Designing a minibinder against a DUF551 domain-containing protein

This site on the DUF551 domain-containing protein from Eubacteriales mixes two kinds of chemistry. Aromatic and aliphatic side chains from strands, loops and a short helix lie among acidic and other polar groups, so a binder has to cover nonpolar surface without leaving the polar neighbours cut off from both water and hydrogen-bonding partners.

The target sequence is: MESNWIDINDRLPDPGEYVLVSFENECITTVDIGTYRIDADGNGAFYHCDDDVSYATFGVFVNAWMPLPEIYRREE

The starting design, a helical minibinder of 73 residues, is: QLTLEDLLSKPGPSKKDVLEVLKENAGNITKEIIKAIFDSFENLDIYNEPMSSGERFILRHYLEAYREIKAAQ

Backbone model:
């Protein structure tokens, strides 16, 4: 399987965009759909979907992201 | 700040206490810390307590990691 993960240290996604996120955490070996958002003080964080709790609050640190795939369409 | 010693000394922690200890240890989450946190729970049911979807995602996956750690012993 080919994967186009983008390291957060190389480039961050546009704020508010839904993306796949990968984690730097010994205990969490799955991916999620998250958003990158910037608060009023200019601080950015990754959040689960549209939730108000960042992953980092509980020790789940995003290390990479990639765009969501396009939807599946059946052939006509 | 809740420590691992605080958690171990309490009678029966709630899910709120678990989330608080995770938050207090966010910079140091390891398999050993996850085991210590969850050893004090006997019947955690994340599906029947109100919590945000993000809190549920995180707690579910830490609990799954805990179960794998226990199964390996």
């Amino acid at each position: 399987m080919e994967s186009n993960w983008i390291d957060i240290n190389d480039r961050l996604p546009d704020p508010g965009e839904y993306v796949l996120v990968s984690f730097e955490n010994e205990c969490i070996t799955t991916v999620d759909i998250g958003t990158y958002r910037i608060d009023a003080d200019g601080n950015g964080a990754f959040y689960h979907c549209d939730d108000d709790v960042s992953y980092a609050t509980f020790g789940v640190f995003v290390n990479a992201w990639m765009p969501l795939p396009e939807i599946y369409r059946r052939e006509e | 700040q809740l420590t691992l010693e605080d958690l171990l000394s309490k009678p029966g922690p709630s899910k709120k206490d678990v989330l608080e200890v995770l938050k207090e240890n966010a910079g140091n989450i390891t398999k050993e810390i996850i085991k210590a946190i969850f050893d004090s729970f006997e019947n955690l049911d994340i599906y029947n307590e109100p919590m945000s979807s993000g809190e549920r995602f995180i707690l579910r996956h830490y609990l799954e990691a805990y179960r794998e750690i226990k199964a390996a012993q």

All structures and outcomes described here come from computation, and none has been measured experimentally. Each design is made from the best one so far, the incumbent, and compared with it.

At the start, the binder's fourth helix lies across the site, with F57, I58, H61 and Y62 facing the target and its first turn hydrogen bonded to target D51. Binder L19, L22, K23 and A26, in and just after the second helix, gather around target F58. The third helix reaches target E26 and C27.

If you make F57L in the binder's fourth helix, predicted binding goes down sharply. The phenylalanine rests against target F23, T30, D32, H48 and Y55, whereas the leucine variant cannot be placed reliably on the target. Leucine is hydrophobic too, but it is smaller and has no flat ring, which suggests that this partly aromatic patch needs more than a nonpolar side chain. The starting design remains the incumbent.

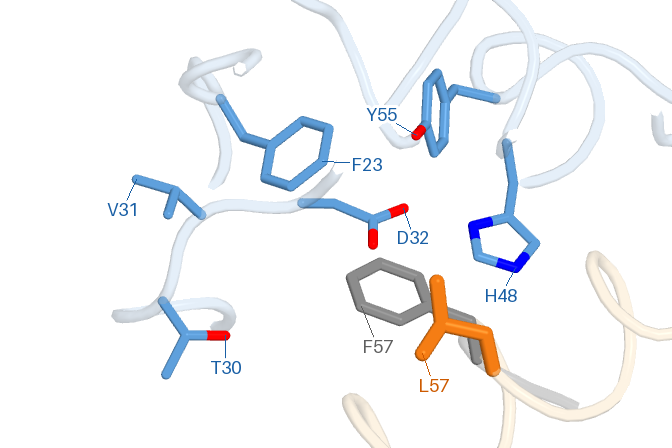
Binder F57L, with the old side chain in gray, the new one in orange, and target F23, T30, V31, D32, H48 and Y55 in blue. The close-ups each come from a single predicted structure, whose polar contacts are dashed; the text follows the consensus of the predictions, so the two can differ.

The binder is changed by E5K in its first helix, and what follows is a predicted enhancement of binding. Neither side chain holds a contact with the target. Elsewhere, binder S53 gains a hydrogen bond to target D51, binder I58 meets target Y55 and binder H61 meets target F23, while binder L22, I34 and F57 draw away from target F58, C27 and T30, respectively. The target is rich in acidic residues, so reversing a negative charge may help from a distance. E5K is carried forward.

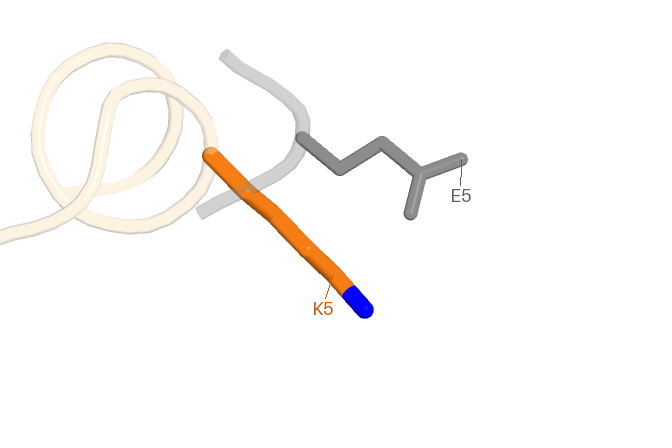
Binder E5K, with no target residue near enough to be drawn.

Together, T30N, G54F, H61Q and A71K make modelled binding much weaker. Binder G54, early in the fourth helix, gives a backbone hydrogen bond to target D51; the phenylalanine instead spreads over target H48, D51, V53, S54, Y55 and F58. Binder S52 and S53 also lose hydrogen bonds to that aspartate. Binder Q61 keeps the histidine's contact with target I28 but not with target F23 or V60, and binder positions 30 and 71 stay off the interface. The new ring plausibly costs more in polar contacts than it repays in packing, although it is not tested alone. The set is dropped.

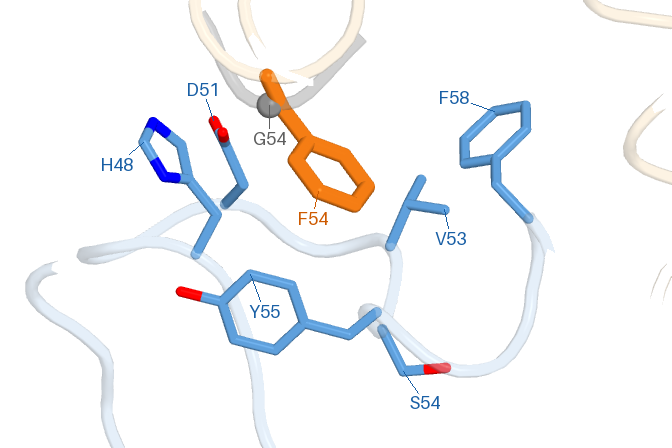
Binder G54F with target H48, D51, V53, S54, Y55 and F58.

The combination of Q1G, K15P, L22I and H61Q is expected to leave the complex about as strong as before. Binder I22 settles against target F58, which the leucine only grazes, and binder Q61 lies on target I28 and T30 where the histidine lies on target F23, I28 and V60. Binder I58 loses target Y55 and V60, and binder positions 1 and 15 make no lasting contact. Gains and losses may cancel, and the incumbent stays.

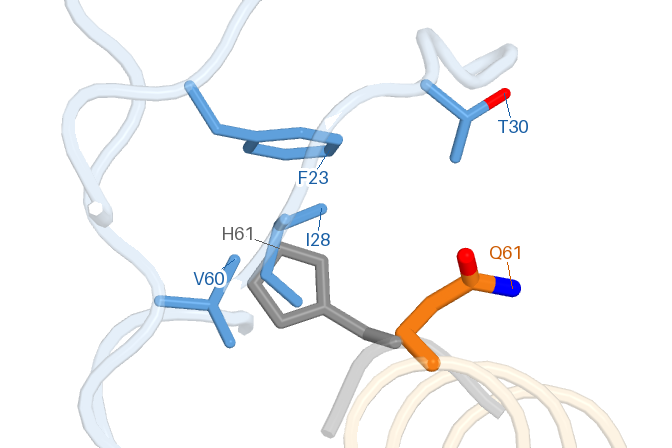
Binder H61Q with target F23, I28, T30 and V60.

Of the incumbent and its E68K variant, the better predicted binder is the incumbent. Binder E68, late in the fourth helix, brushes target C27, and the lysine finds no steady partner. Binder S53 loses a hydrogen bond to target D51 and binder H61 shifts from target F23 and V60 to T30, although binder Y62 gains a hydrogen bond to target N25. Added positive charge is apparently not sufficient by itself, even against an acidic target.

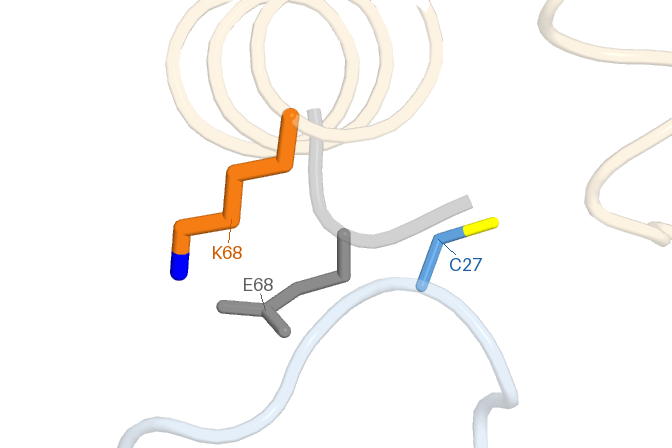
Binder E68K with target C27.

If you make I58L in the fourth helix, computed binding falls steeply. Binder I58 fits against target Y55, F58 and V60, and with leucine no dependable bound arrangement emerges. The two side chains are isomers, so the likely issue is shape: isoleucine branches next to the backbone and leucine one carbon further out. The isoleucine is retained.

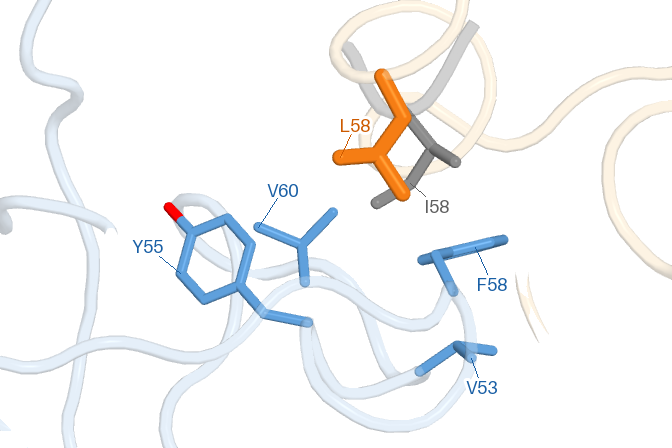
Binder I58L with target V53, Y55, F58 and V60.

The binder takes L22I, I33L, H61Q and E68K, and the predicted result is stronger binding. Binder I22 turns a glancing contact with target F58 into real packing, binder Q61 keeps only target I28, and binder K68 now donates a hydrogen bond to target T29. Binder L33, in the third helix, stays clear of the target. Binder A65 picks up target C27, while binder Y62 loses its bond to the backbone of target G59. E68K alone fares worse, and L22I and H61Q have appeared in a neutral set, so the gain may lie in I33L or in the combination. All four join E5K in the new incumbent.

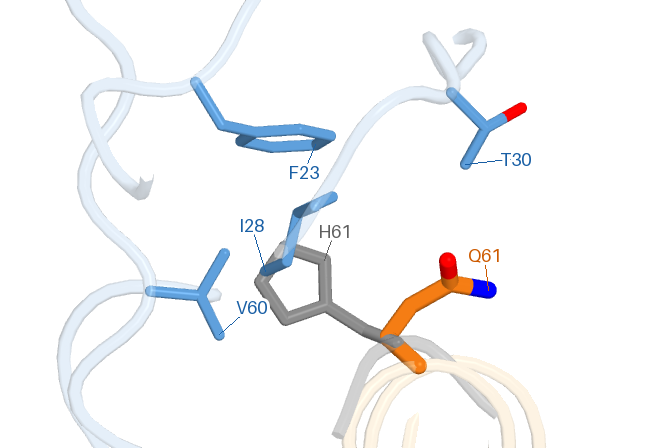
Binder H61Q beside target F23, I28, T30 and V60.

I29D makes predicted binding far weaker. Binder I29, in the loop between the second and third helices, only skims target G59, yet the aspartate variant has no convincing placement. So slight a contact does not explain the loss. The isoleucine may support the binder's own fold, or a carboxylate may be unwelcome so near the target. The incumbent is unchanged.

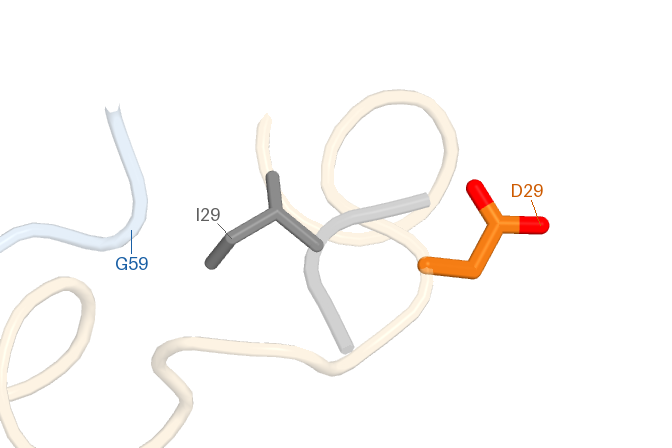
Binder I29D with target G59.

K23Y, G54Q, Y62T and A65F together are expected to weaken the complex greatly. In the incumbent, binder K23 lies on target T57 and F58, binder G54 bonds to target D51, binder Y62 engages target F58 and V60, and binder A65 touches target C27. The variant yields no trustworthy complex. With all four substitutions at the interface, the damage cannot be apportioned from this design, and none is kept.

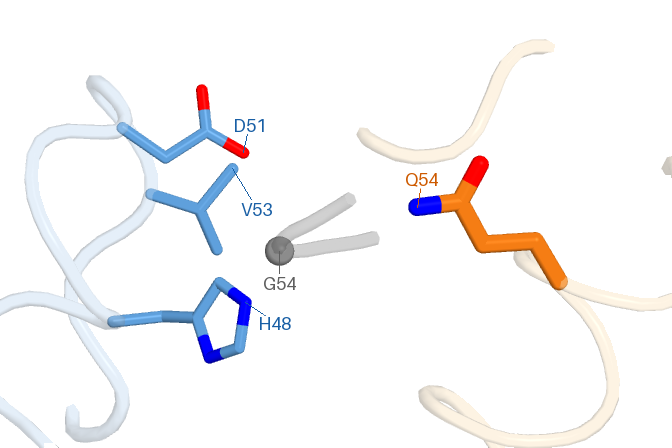
Binder G54Q, with the variant laid onto the earlier design's pose, near target H48, D51 and V53.

Between the incumbent and the F57M variant, the better modelled binder is the incumbent, by a wide margin. Methionine still reaches target D32, H48 and Y55 but loses target F23. New contacts from binder I34 to target C27 and from binder Q61 to target T30 do not compensate. Taken with F57L, this suggests that an aliphatic chain, branched or flexible, cannot replace the broad face of the ring.

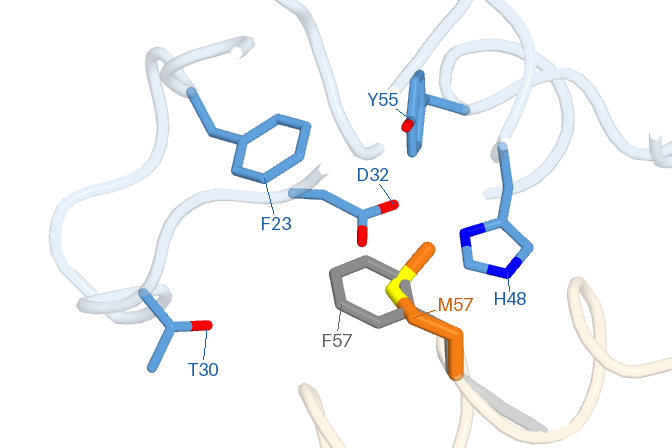
Binder F57M with target F23, T30, D32, H48 and Y55.

If you make I46V, predicted binding stays about where it is. This binder loop position has no persistent contact with the target in either form, so removing a methylene group takes nothing directly from the interface. The substitution is not adopted.

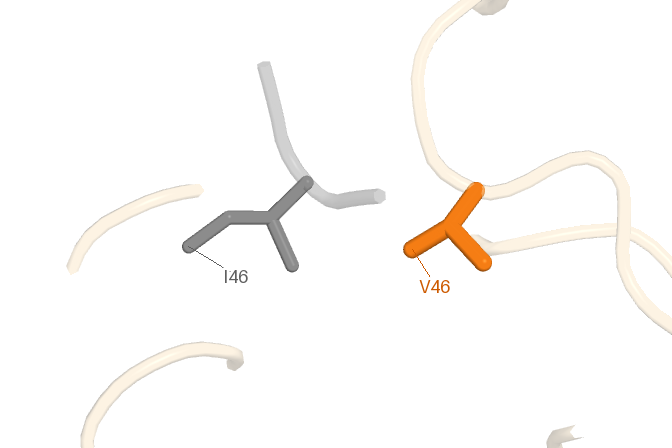
Binder I46V, with the old binder laid onto the new pose and no target residue close enough to draw.

The binder is changed by L19W, I29Y, S53N and I58W, and a severe impairment of binding is predicted. Before the change, binder L19 touches target F58, binder I29 is just in reach of target G59, binder S53 hydrogen bonds to target H48 and D51, and binder I58 sits against target Y55, F58 and V60. Afterwards no reliable binding mode is found. Two tryptophans may overcrowd the space around target F58, though the other substitutions could also be responsible. The incumbent stands.

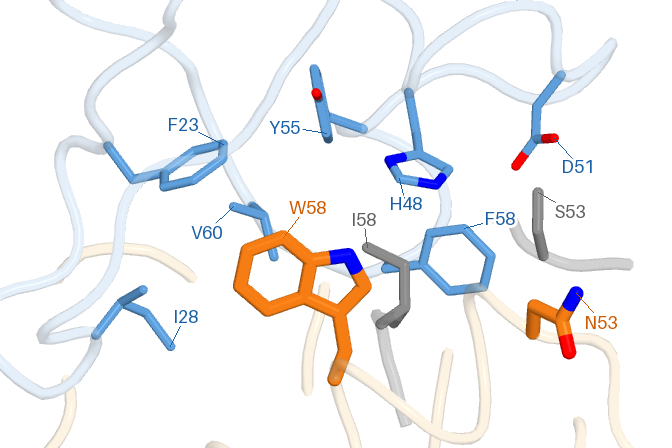
Binder I58W and S53N with target F23, I28, H48, D51, Y55, F58 and V60.

L63K makes computed binding little different. Although it follows binder Y62 in the fourth helix, neither leucine nor lysine here engages the target, probably because successive helical residues point about 100 degrees apart. The incumbent is retained.

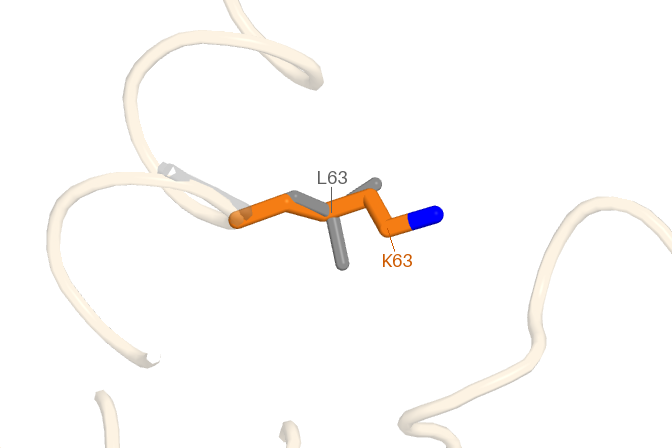
Binder L63K, with no target residue within drawing range.

L19G, I29V, F57Y and Y62I are expected to leave the complex much weaker, and the variant has no well-defined position on the target. Glycine removes the binder L19 side chain from target F58, and valine shortens the loop residue near target G59. Tyrosine adds a hydroxyl to the ring that lies against target F23, D32, H48 and Y55, while isoleucine cannot make the hydrogen bond from binder Y62 to the target backbone. Any of these could contribute, and all are discarded.

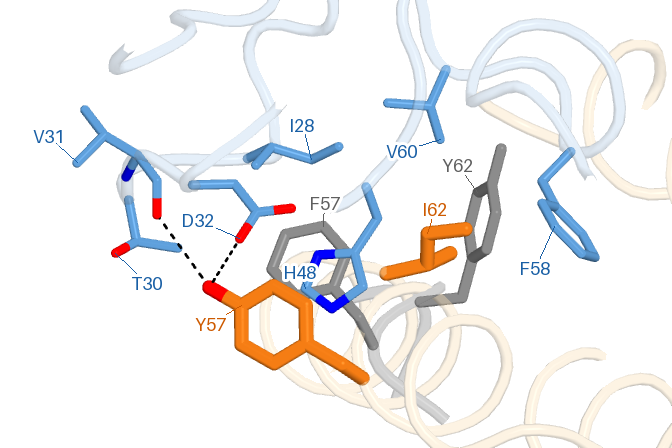
Binder F57Y and Y62I with target I28, T30, V31, D32, H48, F58 and V60.

Of the incumbent and the Y62T variant, the predictions strongly prefer the incumbent. Binder Y62 lays its ring on target V60 and hydrogen bonds to the backbone of target F58; with threonine, the model cannot settle on a complex. Threonine has a hydroxyl too, but is presumably too short for either job. This loss alone could account for the earlier result with Y62T among four substitutions.

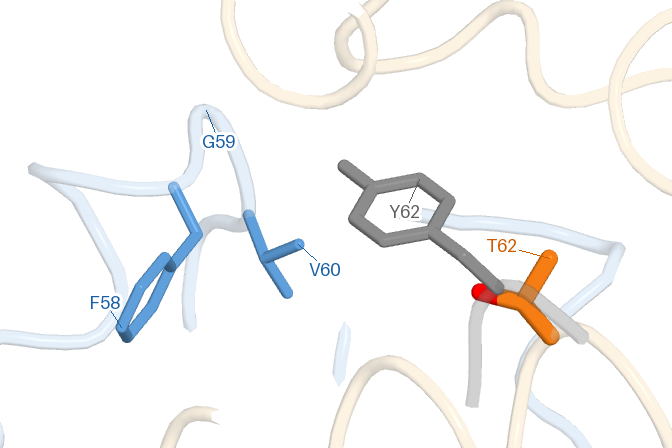
Binder Y62T with target F58, G59 and V60.

If you make E24N in the second helix, modelled binding stays put, more or less. Neither side chain makes a stable contact with the target, and removing this negative charge brings no evident benefit. The binder keeps E24.

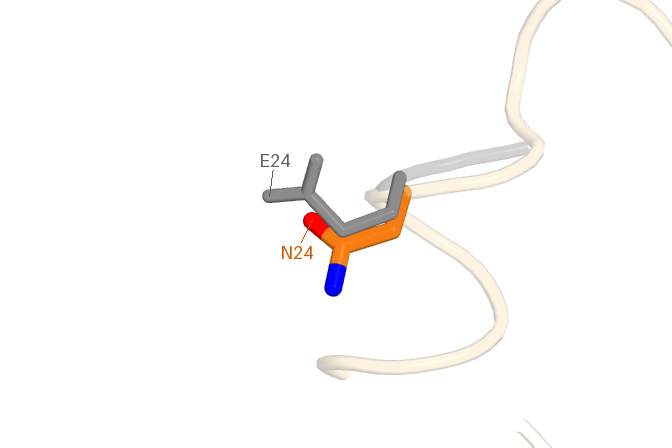
Binder E24N, with no target residue close enough to appear.

The binder receives P11K, K15P, Y47D and L63K, and what follows is better predicted binding. Binder positions 11 and 47 are in loops, 15 is in the second helix and 63 in the fourth. None holds a target contact before or after, so contacts do not explain the gain. L63K alone is neutral and K15P has appeared in a neutral set, but no single substitution can be credited. Altered backbone preferences or charge distribution are possible causes. All four are carried forward.

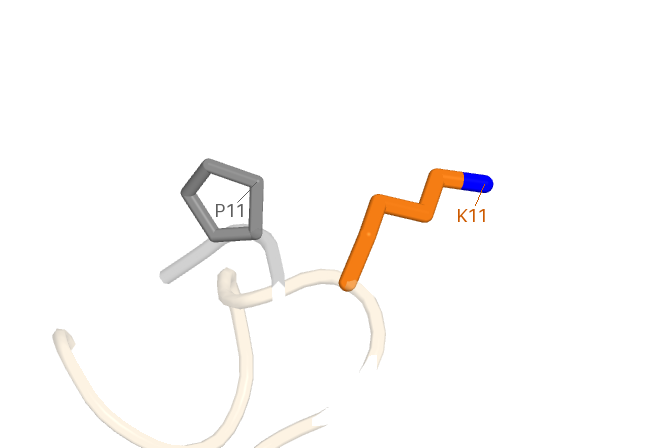
Binder P11K, with no target residue near enough to show.

Q1G makes predicted binding essentially no different. The binder's first residue stays off the target either way. Binder K31 gains a contact with target C27, while hydrogen bonds from binder S53 to target H48 and from binder K68 to the backbone of target C27 disappear, with little net effect. Q1G is not kept.

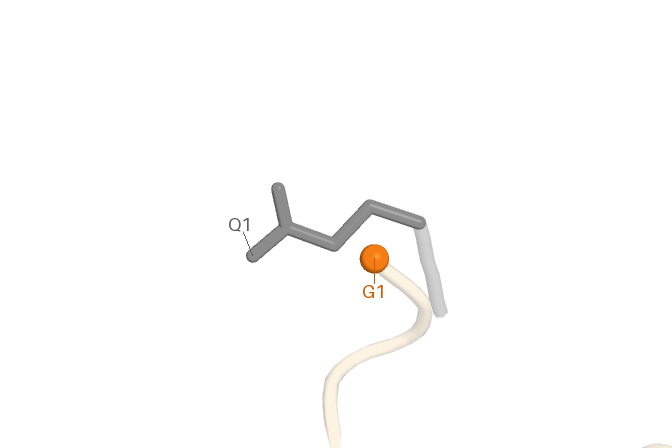
Binder Q1G, with no target residue close enough to be drawn.

The best design overall carries E5K, P11K, K15P, L22I, I33L, Y47D, H61Q, L63K and E68K, and is predicted to bind far better than the start, with a confidently modelled interface. Its sequence is: QLTLKDLLSKKGPSPKDVLEVIKENAGNITKELIKAIFDSFENLDIDNEPMSSGERFILRQYKEAYRKIKAAQ

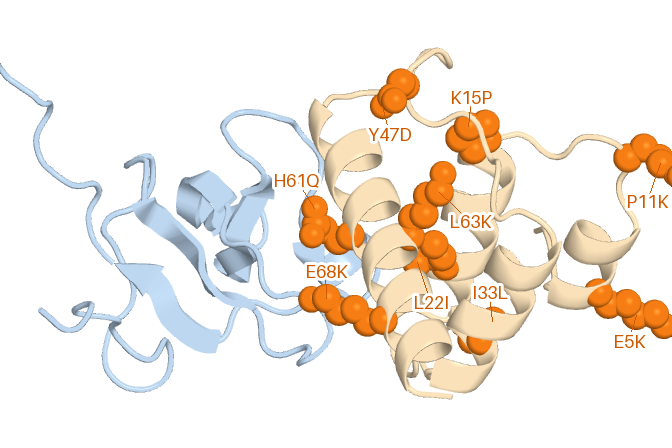
The whole final complex, with the target in pale blue, the binder in pale orange and side chains that differ from the start as orange spheres.

For this target, the predictions favor an interface carried by three residues of the binder's fourth helix. Position 57 takes a phenylalanine ring against target F23, D32, H48 and Y55, position 58 an isoleucine against target F58, and position 62 a tyrosine that covers target V60 and reaches the backbone of target F58. Binder L19, I22, K23 and A26 complete the nonpolar packing around target F58. The small binder residues S52, S53 and G54 supply hydrogen bonds to target D51 and H48, while binder Q61 meets target I28 and binder K68 meets target C27 and T29, the latter pair of binder residues being favored only as part of a larger set.

The predictions disfavor leucine or methionine at binder position 57, leucine at 58, threonine at 62 and aspartate at 29. Bulky residues at binder position 54 also look risky, though they are seen only in combinations. The favored designs keep the central contacts and vary the rim and positions away from the target, where added positive charge accompanies each predicted gain but does not guarantee one.